# Mutating a minibinder against leucyl/phenylalanyl-tRNA--protein transferase

The target is bacterial leucyl/phenylalanyl-tRNA--protein transferase.

Target sequence: MEGTITPFDLLDIYKQGFFPMAEHREDKEFQFYAPHTRALLPIKDLHIPKRLKRKMHHVAYDMRIDTAFADVIHHCANVQRSKESNTWINDRIIALFIQLHEMGVAHSVETWRDGKLIGGLYGLTLGSTFCGESMFSIETDASKVALVTLTKHLDKQGFKLLDSQFRNPHLDQFGLYEIPQEEYVEMMQAGLRDKVSF

Starting binder: MEIEPFGGVTREELRKMSFDEIIELREEVRGKPYSEKQKERKKKFLEKHAGSKNPEERDFELFSIKDEEGEVIGHAIQDHRKPR

This is the structural model for those sequences.
């Protein structure tokens, strides 16, 4: 029996307010992080720039949920490597997220056009909280279209929090806000008993 | 699995330790050395996420992640630095 982190262990770590941040893709150790302030996105009142609204109206995007989770997370992992990001997704974390997806806990929102996957995002659920993990964009704005789709879906399903972990300047346009980490943990933990499904 | 305070080191003590000293402490707790490549990666991670090399500008806690058998399989950082 190897001393490994199970999908349930990973969820317990998230419930304590930590999220994975590998030091390098090939690291065999698990590394987790919790910030002083937690970045969130509004669900009900997400700001959608006029330019993006017009593009979504005119471009025939085919939005899908949970049809290509493995492709989404692998694309996100490749983007992080090219940016020398402090948020490396290592192969062990990828395997755990694929298991969480098979369990119905982790989900992908996918932007398709002309039968091709051109962008998307993935994350996991903790009761009425959705932890948005990462996104990728092959065509301009494709990940932002997925984010808008996600927030509308979360609102419809009755989710309360959309976690973004860190302030990300690319997300400021959508109304990203920050709260103290302790307040995030309290709110997220209070939502664990809520009856919502993705 | 358990997330426990790392090696009995206080938050204030961590602020005073160099990154080399923190990595050496991690080696002692895990029971084996890191390679030079691993040390370089860990220093870069600490600099980005736990604070600068200047002790006055960093504030964090370090935790061990242990399996059912008590073996250290990972680490967690709680950053306490206030945003600027």
């Amino acid at each position: 029996m190897e001393g490994t982190i199970t999908p349930f262990d990973l969820l317990d770590i998230y419930k304590q307010g930590f999220f994975p941040m590998a030091e390098h893709r090939e690291d065999k150790e698990f590394q987790f992080y919790a910030p002083h302030t937690r970045a969130l996105l509004p669900i009900k009142d997400l700001h959608i720039p006029k330019r993006l609204k017009r593009k979504m109206h005119h471009v025939a995007y085919d939005m899908r949920i949970d049809t290509a989770f493995a492709d989404v997370i692998h694309h996100c992992a490749n983007v992080q490597r090219s940016k020398e990001s402090n948020t490396w997704i290592n192969d062990r974390i990828i395997a755990l997220f694929i298991q969480l997806h098979e369990m119905g806990v982790a989900h992908s929102v996918e932007t398709w056009r002309d039968g091709k996957l051109i962008g998307g995002l993935y994350g996991l659920t903790l009761g009425s909280t959705f932890c948005g993990e990462s996104m990728f964009s092959i065509e301009t704005d494709a990940s932002k279209v997925a984010l808008v789709t996600l927030t509308k879906h979360l609102d419809k399903q009755g989710f309360k929090l959309l976690d973004s972990q860190f302030r990300n300047p690319h997300l400021d346009q959508f109304g990203l806000y920050e709260i103290p980490q302790e307040e995030y943990v309290e709110m997220m933990q209070a939502g664990l008993r809520d009856k919502v499904s993705f | 699995m358990e997330i426990e305070p790392f090696g009995g080191v206080t938050r204030e003590e961590l602020r005073k330790m160099s990154f080399d000293e923190i990595i050496e402490l991690r080696e002692e707790v895990r029971g084996k050395p890191y390679s030079e490549k691993q040390k370089e990666r860990k220093k870069k991670f600490l600099e980005k996420h736990a604070g600068s090399k200047n002790p006055e500008e960093r504030d964090f806690e370090l935790f061990s992640i242990k399996d059912e058998e008590g073996e250290v399989i990972g680490h967690a950082i709680q950053d306490h630095r206030k945003p600027r």

All structures and binding outcomes here are computational predictions, and none has been measured.

1. Once phenylalanine is introduced in place of His49 and leucine in place of Ala76, the binder is predicted to bind more tightly than the starting design. Phe49, on the third helix, keeps the histidine's contacts with target Met21 and Tyr33 and also reaches Asn86, Thr87 and Phe166. Leu76, on the third strand, lies against target Phe18 and Phe32, as the alanine does. Both probably bury more nonpolar surface, though we cannot divide the credit. This mutant becomes the parent, the design on which further mutations are made.

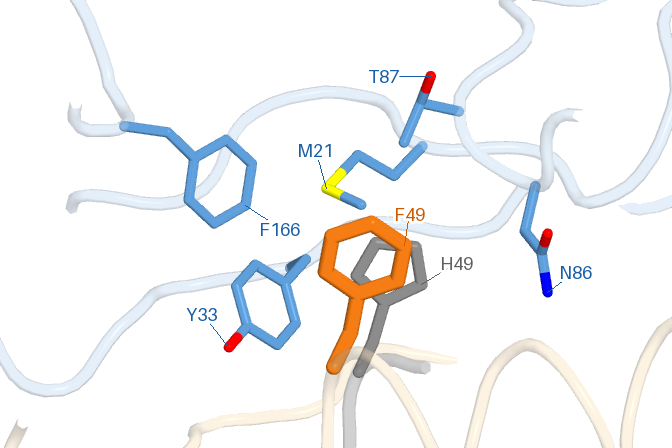
Phenylalanine (orange) in place of His49 (gray), with target Met21, Tyr33, Asn86, Thr87 and Phe166 in blue. The close-ups each come from a single predicted structure, whose polar contacts are dashed; the description keeps to bonds found in a majority of the models.

2. With glutamine in place of Phe45 and asparagine in place of Asp67, the binder shows a large loss in predicted affinity. Phe45, on the third helix, rests against target Met21, Glu23 and Gln31; glutamine still meets the first two and hydrogen-bonds to the third. Loop residue 67 gives up only a glancing contact with target Gly3, so I suspect the missing aromatic ring, although neither mutation is isolated. The parent stays.

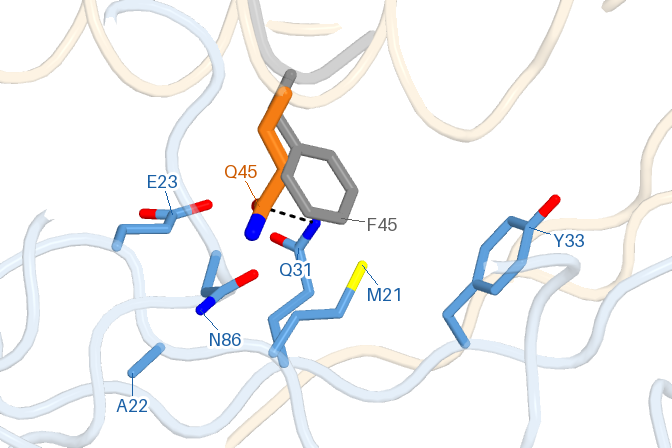
Glutamine in place of Phe45, near target Met21, Glu23 and Gln31.

3. The mutant with phenylalanine in place of Arg41 and valine in place of Gln78 has a far lower computed affinity than the parent. On the third helix, Phe41 keeps the contact with target His24 and adds Glu23 and Asp27. On the third strand, however, Val78 loses target Phe18 and the glutamine's hydrogen bonds to the backbone of target Ala34 and Pro35. Those losses seem the likelier cause, and the pair is dropped.

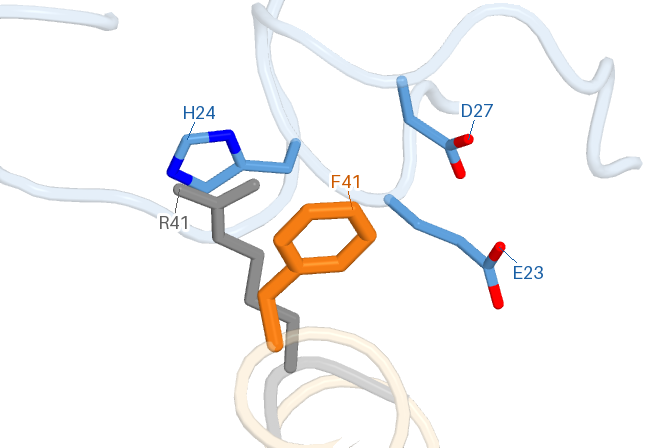
Phenylalanine in place of Arg41, with target Glu23, His24 and Asp27.

4. Valine in place of Ile73 is inconsequential for predicted binding. This third-strand residue pairs with target Phe30 through its backbone, and valine, also β-branched, preserves the pairing. It still touches target Gly3 and Phe30, and losing Thr4 apparently costs little. The parent keeps its isoleucine.

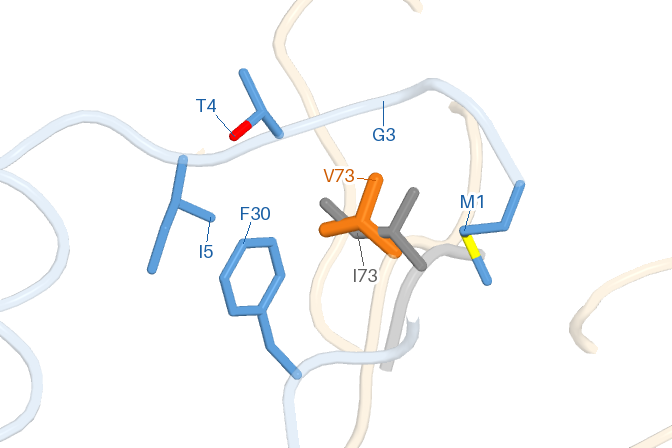
Valine in place of Ile73, beside target Gly3, Thr4, Ile5 and Phe30.

5. Once isoleucine stands in place of Gln78 and methionine in place of Pro83, the binder is expected to grip the target far more loosely. Like valine, Ile78 touches target Ala34 but misses Phe18, and its side chain cannot hydrogen-bond. Met83, in the terminal loop, keeps target Thr37 and loses His36. That may contribute, but two poor mutants now share the loss of Gln78. Neither mutation is kept.

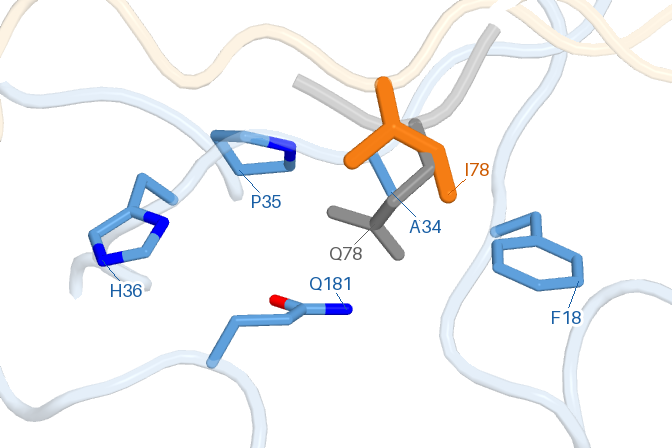
Isoleucine in place of Gln78, with target Phe18, Ala34 and Pro35.

6. Relative to the parent, tyrosine in place of His75 raises predicted affinity. Both residues hold the third strand to target Phe30 and Phe32 through backbone hydrogen bonds, but the larger ring also lies against target Glu29. The gain plausibly comes from covering that side chain while leaving the strand pairing intact. This mutant is the new parent.

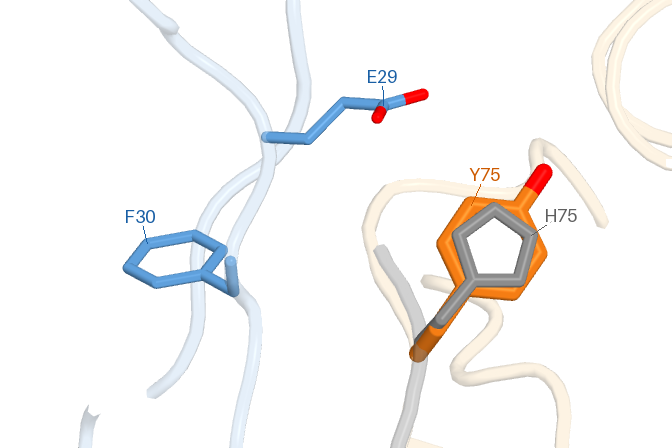
Tyrosine in place of His75, beside target Glu29 and Phe30.

7. With valine in place of both Ala50 and Ile73, the design becomes a tighter binder in the model. Ala50, on the third helix, makes no consistent contact, whereas Val50 grazes target Tyr33. Val73 again loses target Thr4, and binder Leu76 now reaches target Ile13. Since Val73 alone is neutral in an earlier parent, Val50 may be responsible, but it is not tested alone and its faint contact explains little. Both valines carry forward.

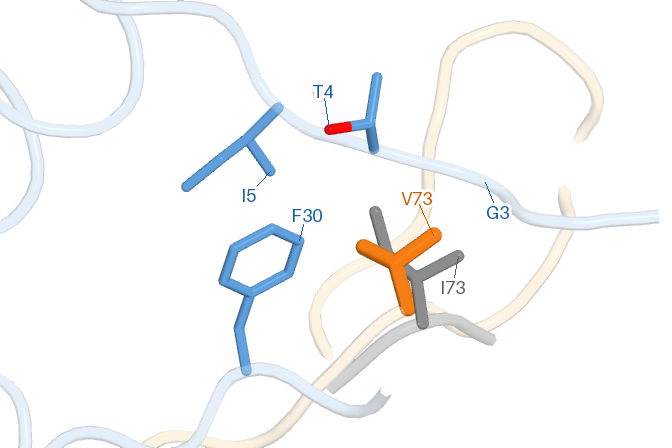
Valine in place of Ile73, with target Gly3, Thr4, Ile5 and Phe30.

8. After histidine goes in place of Met1 and tyrosine in place of Gln78, predicted affinity falls sharply. His1 hydrogen-bonds to target Asp9 but gives up the methionine's contact with target Ile13. Tyr78 touches target Phe18, Ala34 and Gln181, yet lacks the glutamine's bonds to the target backbone. Either mutation could hurt, but it looks as though extra packing cannot replace those bonds. The parent is unchanged.

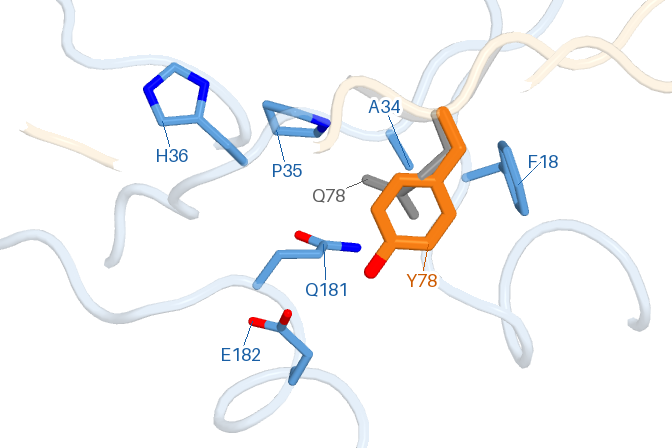
Tyrosine in place of Gln78, among target Phe18, Ala34, Pro35 and Gln181.

9. The mutant with lysine in place of Phe45 has a lower modelled affinity than the parent. Lysine forms a salt bridge with target Glu23 and a hydrogen bond to the backbone of target Ala22, but abandons the ring's packing against target Met21, Glu23 and Gln31. Polar groups must shed water to pair up, so the new bonds probably return less than the packing does. Phe45 stays.

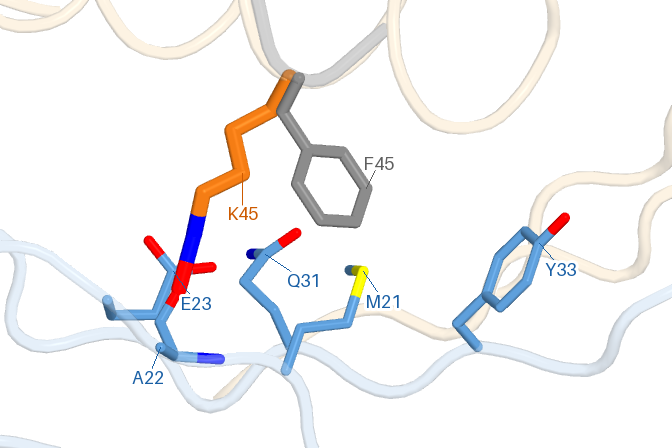
Lysine in place of Phe45, near target Met21, Ala22, Glu23 and Gln31.

10. For aspartate in place of Lys53 and tyrosine in place of His80, the computed verdict is no appreciable change. Both sit in loops. Residue 53 makes no lasting contact with either charge, and residue 80 only brushes target His36 with either ring. A few contacts shift elsewhere, but these positions seem peripheral, and the mutations are not kept.

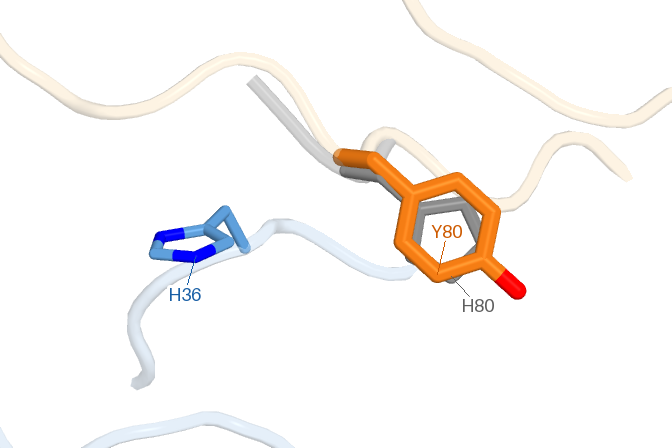
Tyrosine in place of His80, beside target His36.

11. Once asparagine is in place of Met1, the binder is predicted to hold the target more loosely. Like histidine, asparagine gains a hydrogen bond to target Asp9 and loses Ile13. With no second mutation to confuse matters, this suggests that the target helix prefers a long nonpolar neighbor. The parent retains Met1.

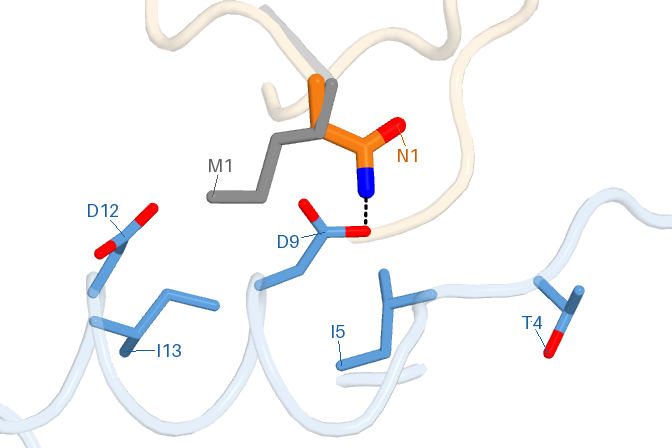
Asparagine in place of Met1, with target Ile5, Asp9, Asp12 and Ile13.

12. Against the same parent, histidine in place of Phe45 lowers computed affinity. The imidazole touches target Met21 and Glu23 and hydrogen-bonds to the Met21 backbone, but no longer covers Gln31. As with glutamine and lysine, a new polar bond seems a poor exchange for the phenyl ring, so the mutation is discarded.

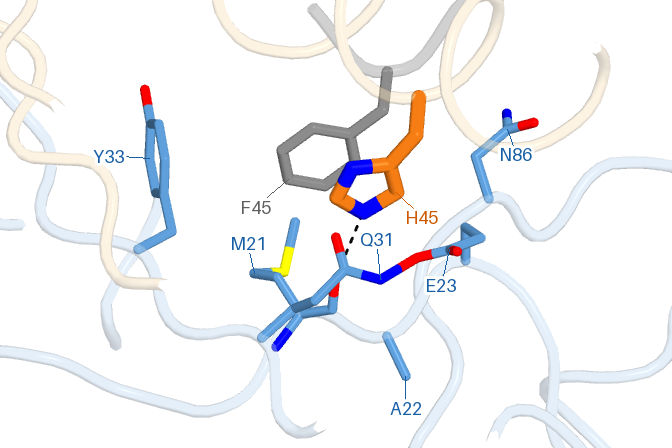
Histidine in place of Phe45, near target Met21, Glu23 and Gln31.

13. With tyrosine in place of Lys42 and glutamine in place of Val73, the design is predicted to become a weaker binder. Tyr42, on the third helix, still touches target Glu23 but cannot make the lysine's salt bridges to Glu23 and Glu29. Gln73 keeps the strand pairing, bonds to the backbone of target Gly3, and trades packing against target Phe30 for Thr4 and Ile5. Losing a positive charge beside two glutamates is the simplest explanation, though Gln73 may share the blame. The parent stands.

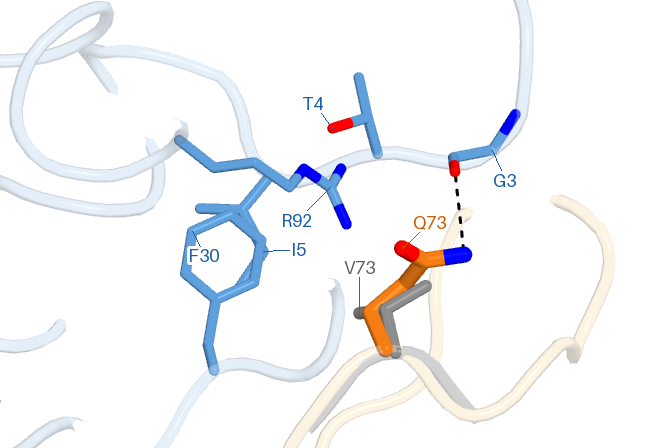
Glutamine in place of Val73, with target Gly3, Thr4, Ile5 and Phe30.

14. After arginine goes in place of Leu76, the binder suffers a large loss in modelled affinity. Leucine nestles among target Ile13, Phe18 and Phe32. Arginine keeps both phenylalanines and hydrogen-bonds to target Gln16 but loses Ile13, while binder Gln78 loses its bond to target Pro35. A charge is probably costly in so hydrophobic a patch, and Leu76 stays.

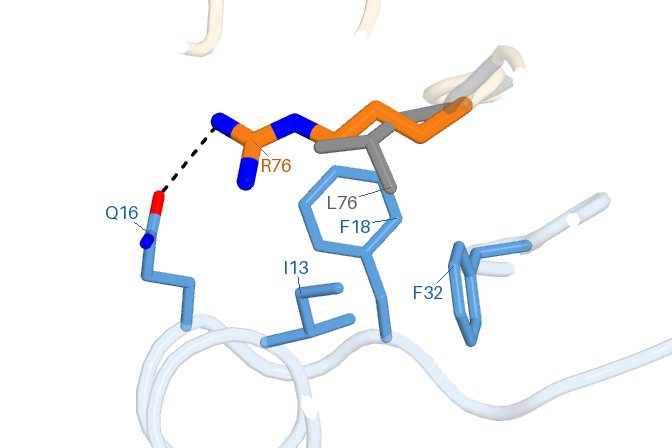
Arginine in place of Leu76, among target Ile13, Gln16, Phe18 and Phe32.

15. The mutant with phenylalanine in place of Tyr34 and histidine in place of Tyr75 has a lower predicted affinity than the parent. Without its hydroxyl, loop residue 34 loses its hydrogen bond to target Glu29 and hardly meets it. His75 leaves that glutamate for target Gln31, and binder Arg26 and Lys42 lose their salt bridges to Glu29 as well. The network around it appears to loosen, although we cannot apportion the loss. Neither mutation is adopted.

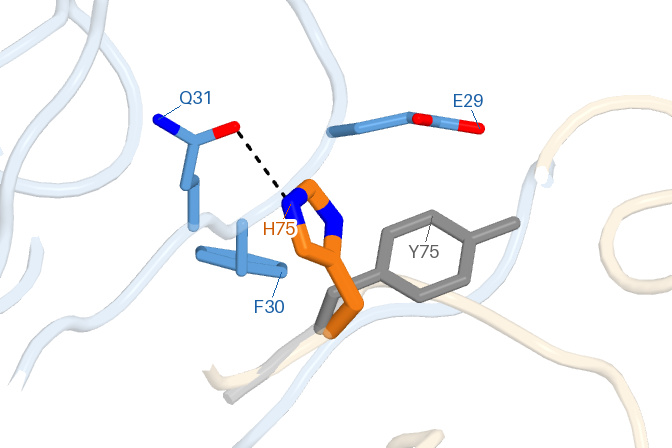
Histidine in place of Tyr75, beside target Glu29, Phe30 and Gln31.

The best design is mutant 7, which carries Phe49, Val50, Val73, Tyr75 and Leu76 and is predicted, with a confidently modelled interface, to bind far better than the starting binder.

Final sequence: MEIEPFGGVTREELRKMSFDEIIELREEVRGKPYSEKQKERKKKFLEKFVGSKNPEERDFELFSIKDEEGEVVGYLIQDHRKPR

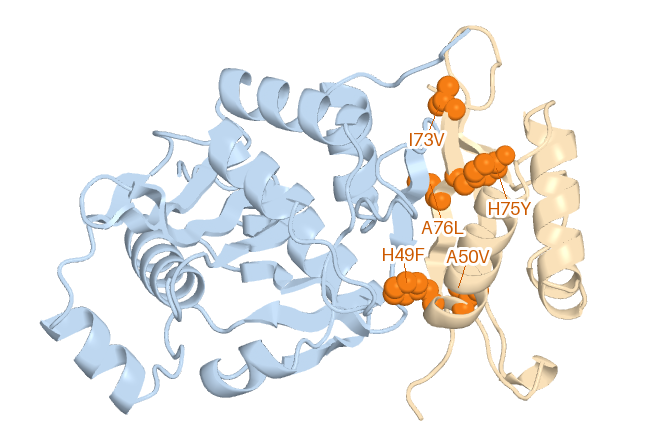
The final complex, with the target pale blue, the binder pale orange and the side chains that differ from the start as orange spheres.

The predictions favor a binder whose third strand pairs with the target backbone from Phe30 to Ala34. Along that strand they favor valine or isoleucine at 73, tyrosine at 75, a nonpolar residue such as leucine at 76, and apparently glutamine at 78 for its bonds to the target backbone. Off the strand, they favor phenylalanine at 45, methionine at 1, and probably nonpolar residues at 49 and 50 beside target Tyr33. Target Glu23 and Glu29 seem best served by keeping binder Arg26, Arg30, Lys42 and the hydroxyl of Tyr34. They disfavor a positive charge at 76, stripping those glutamates of their partners, and trading nonpolar packing at 1 or 45 for a new polar bond.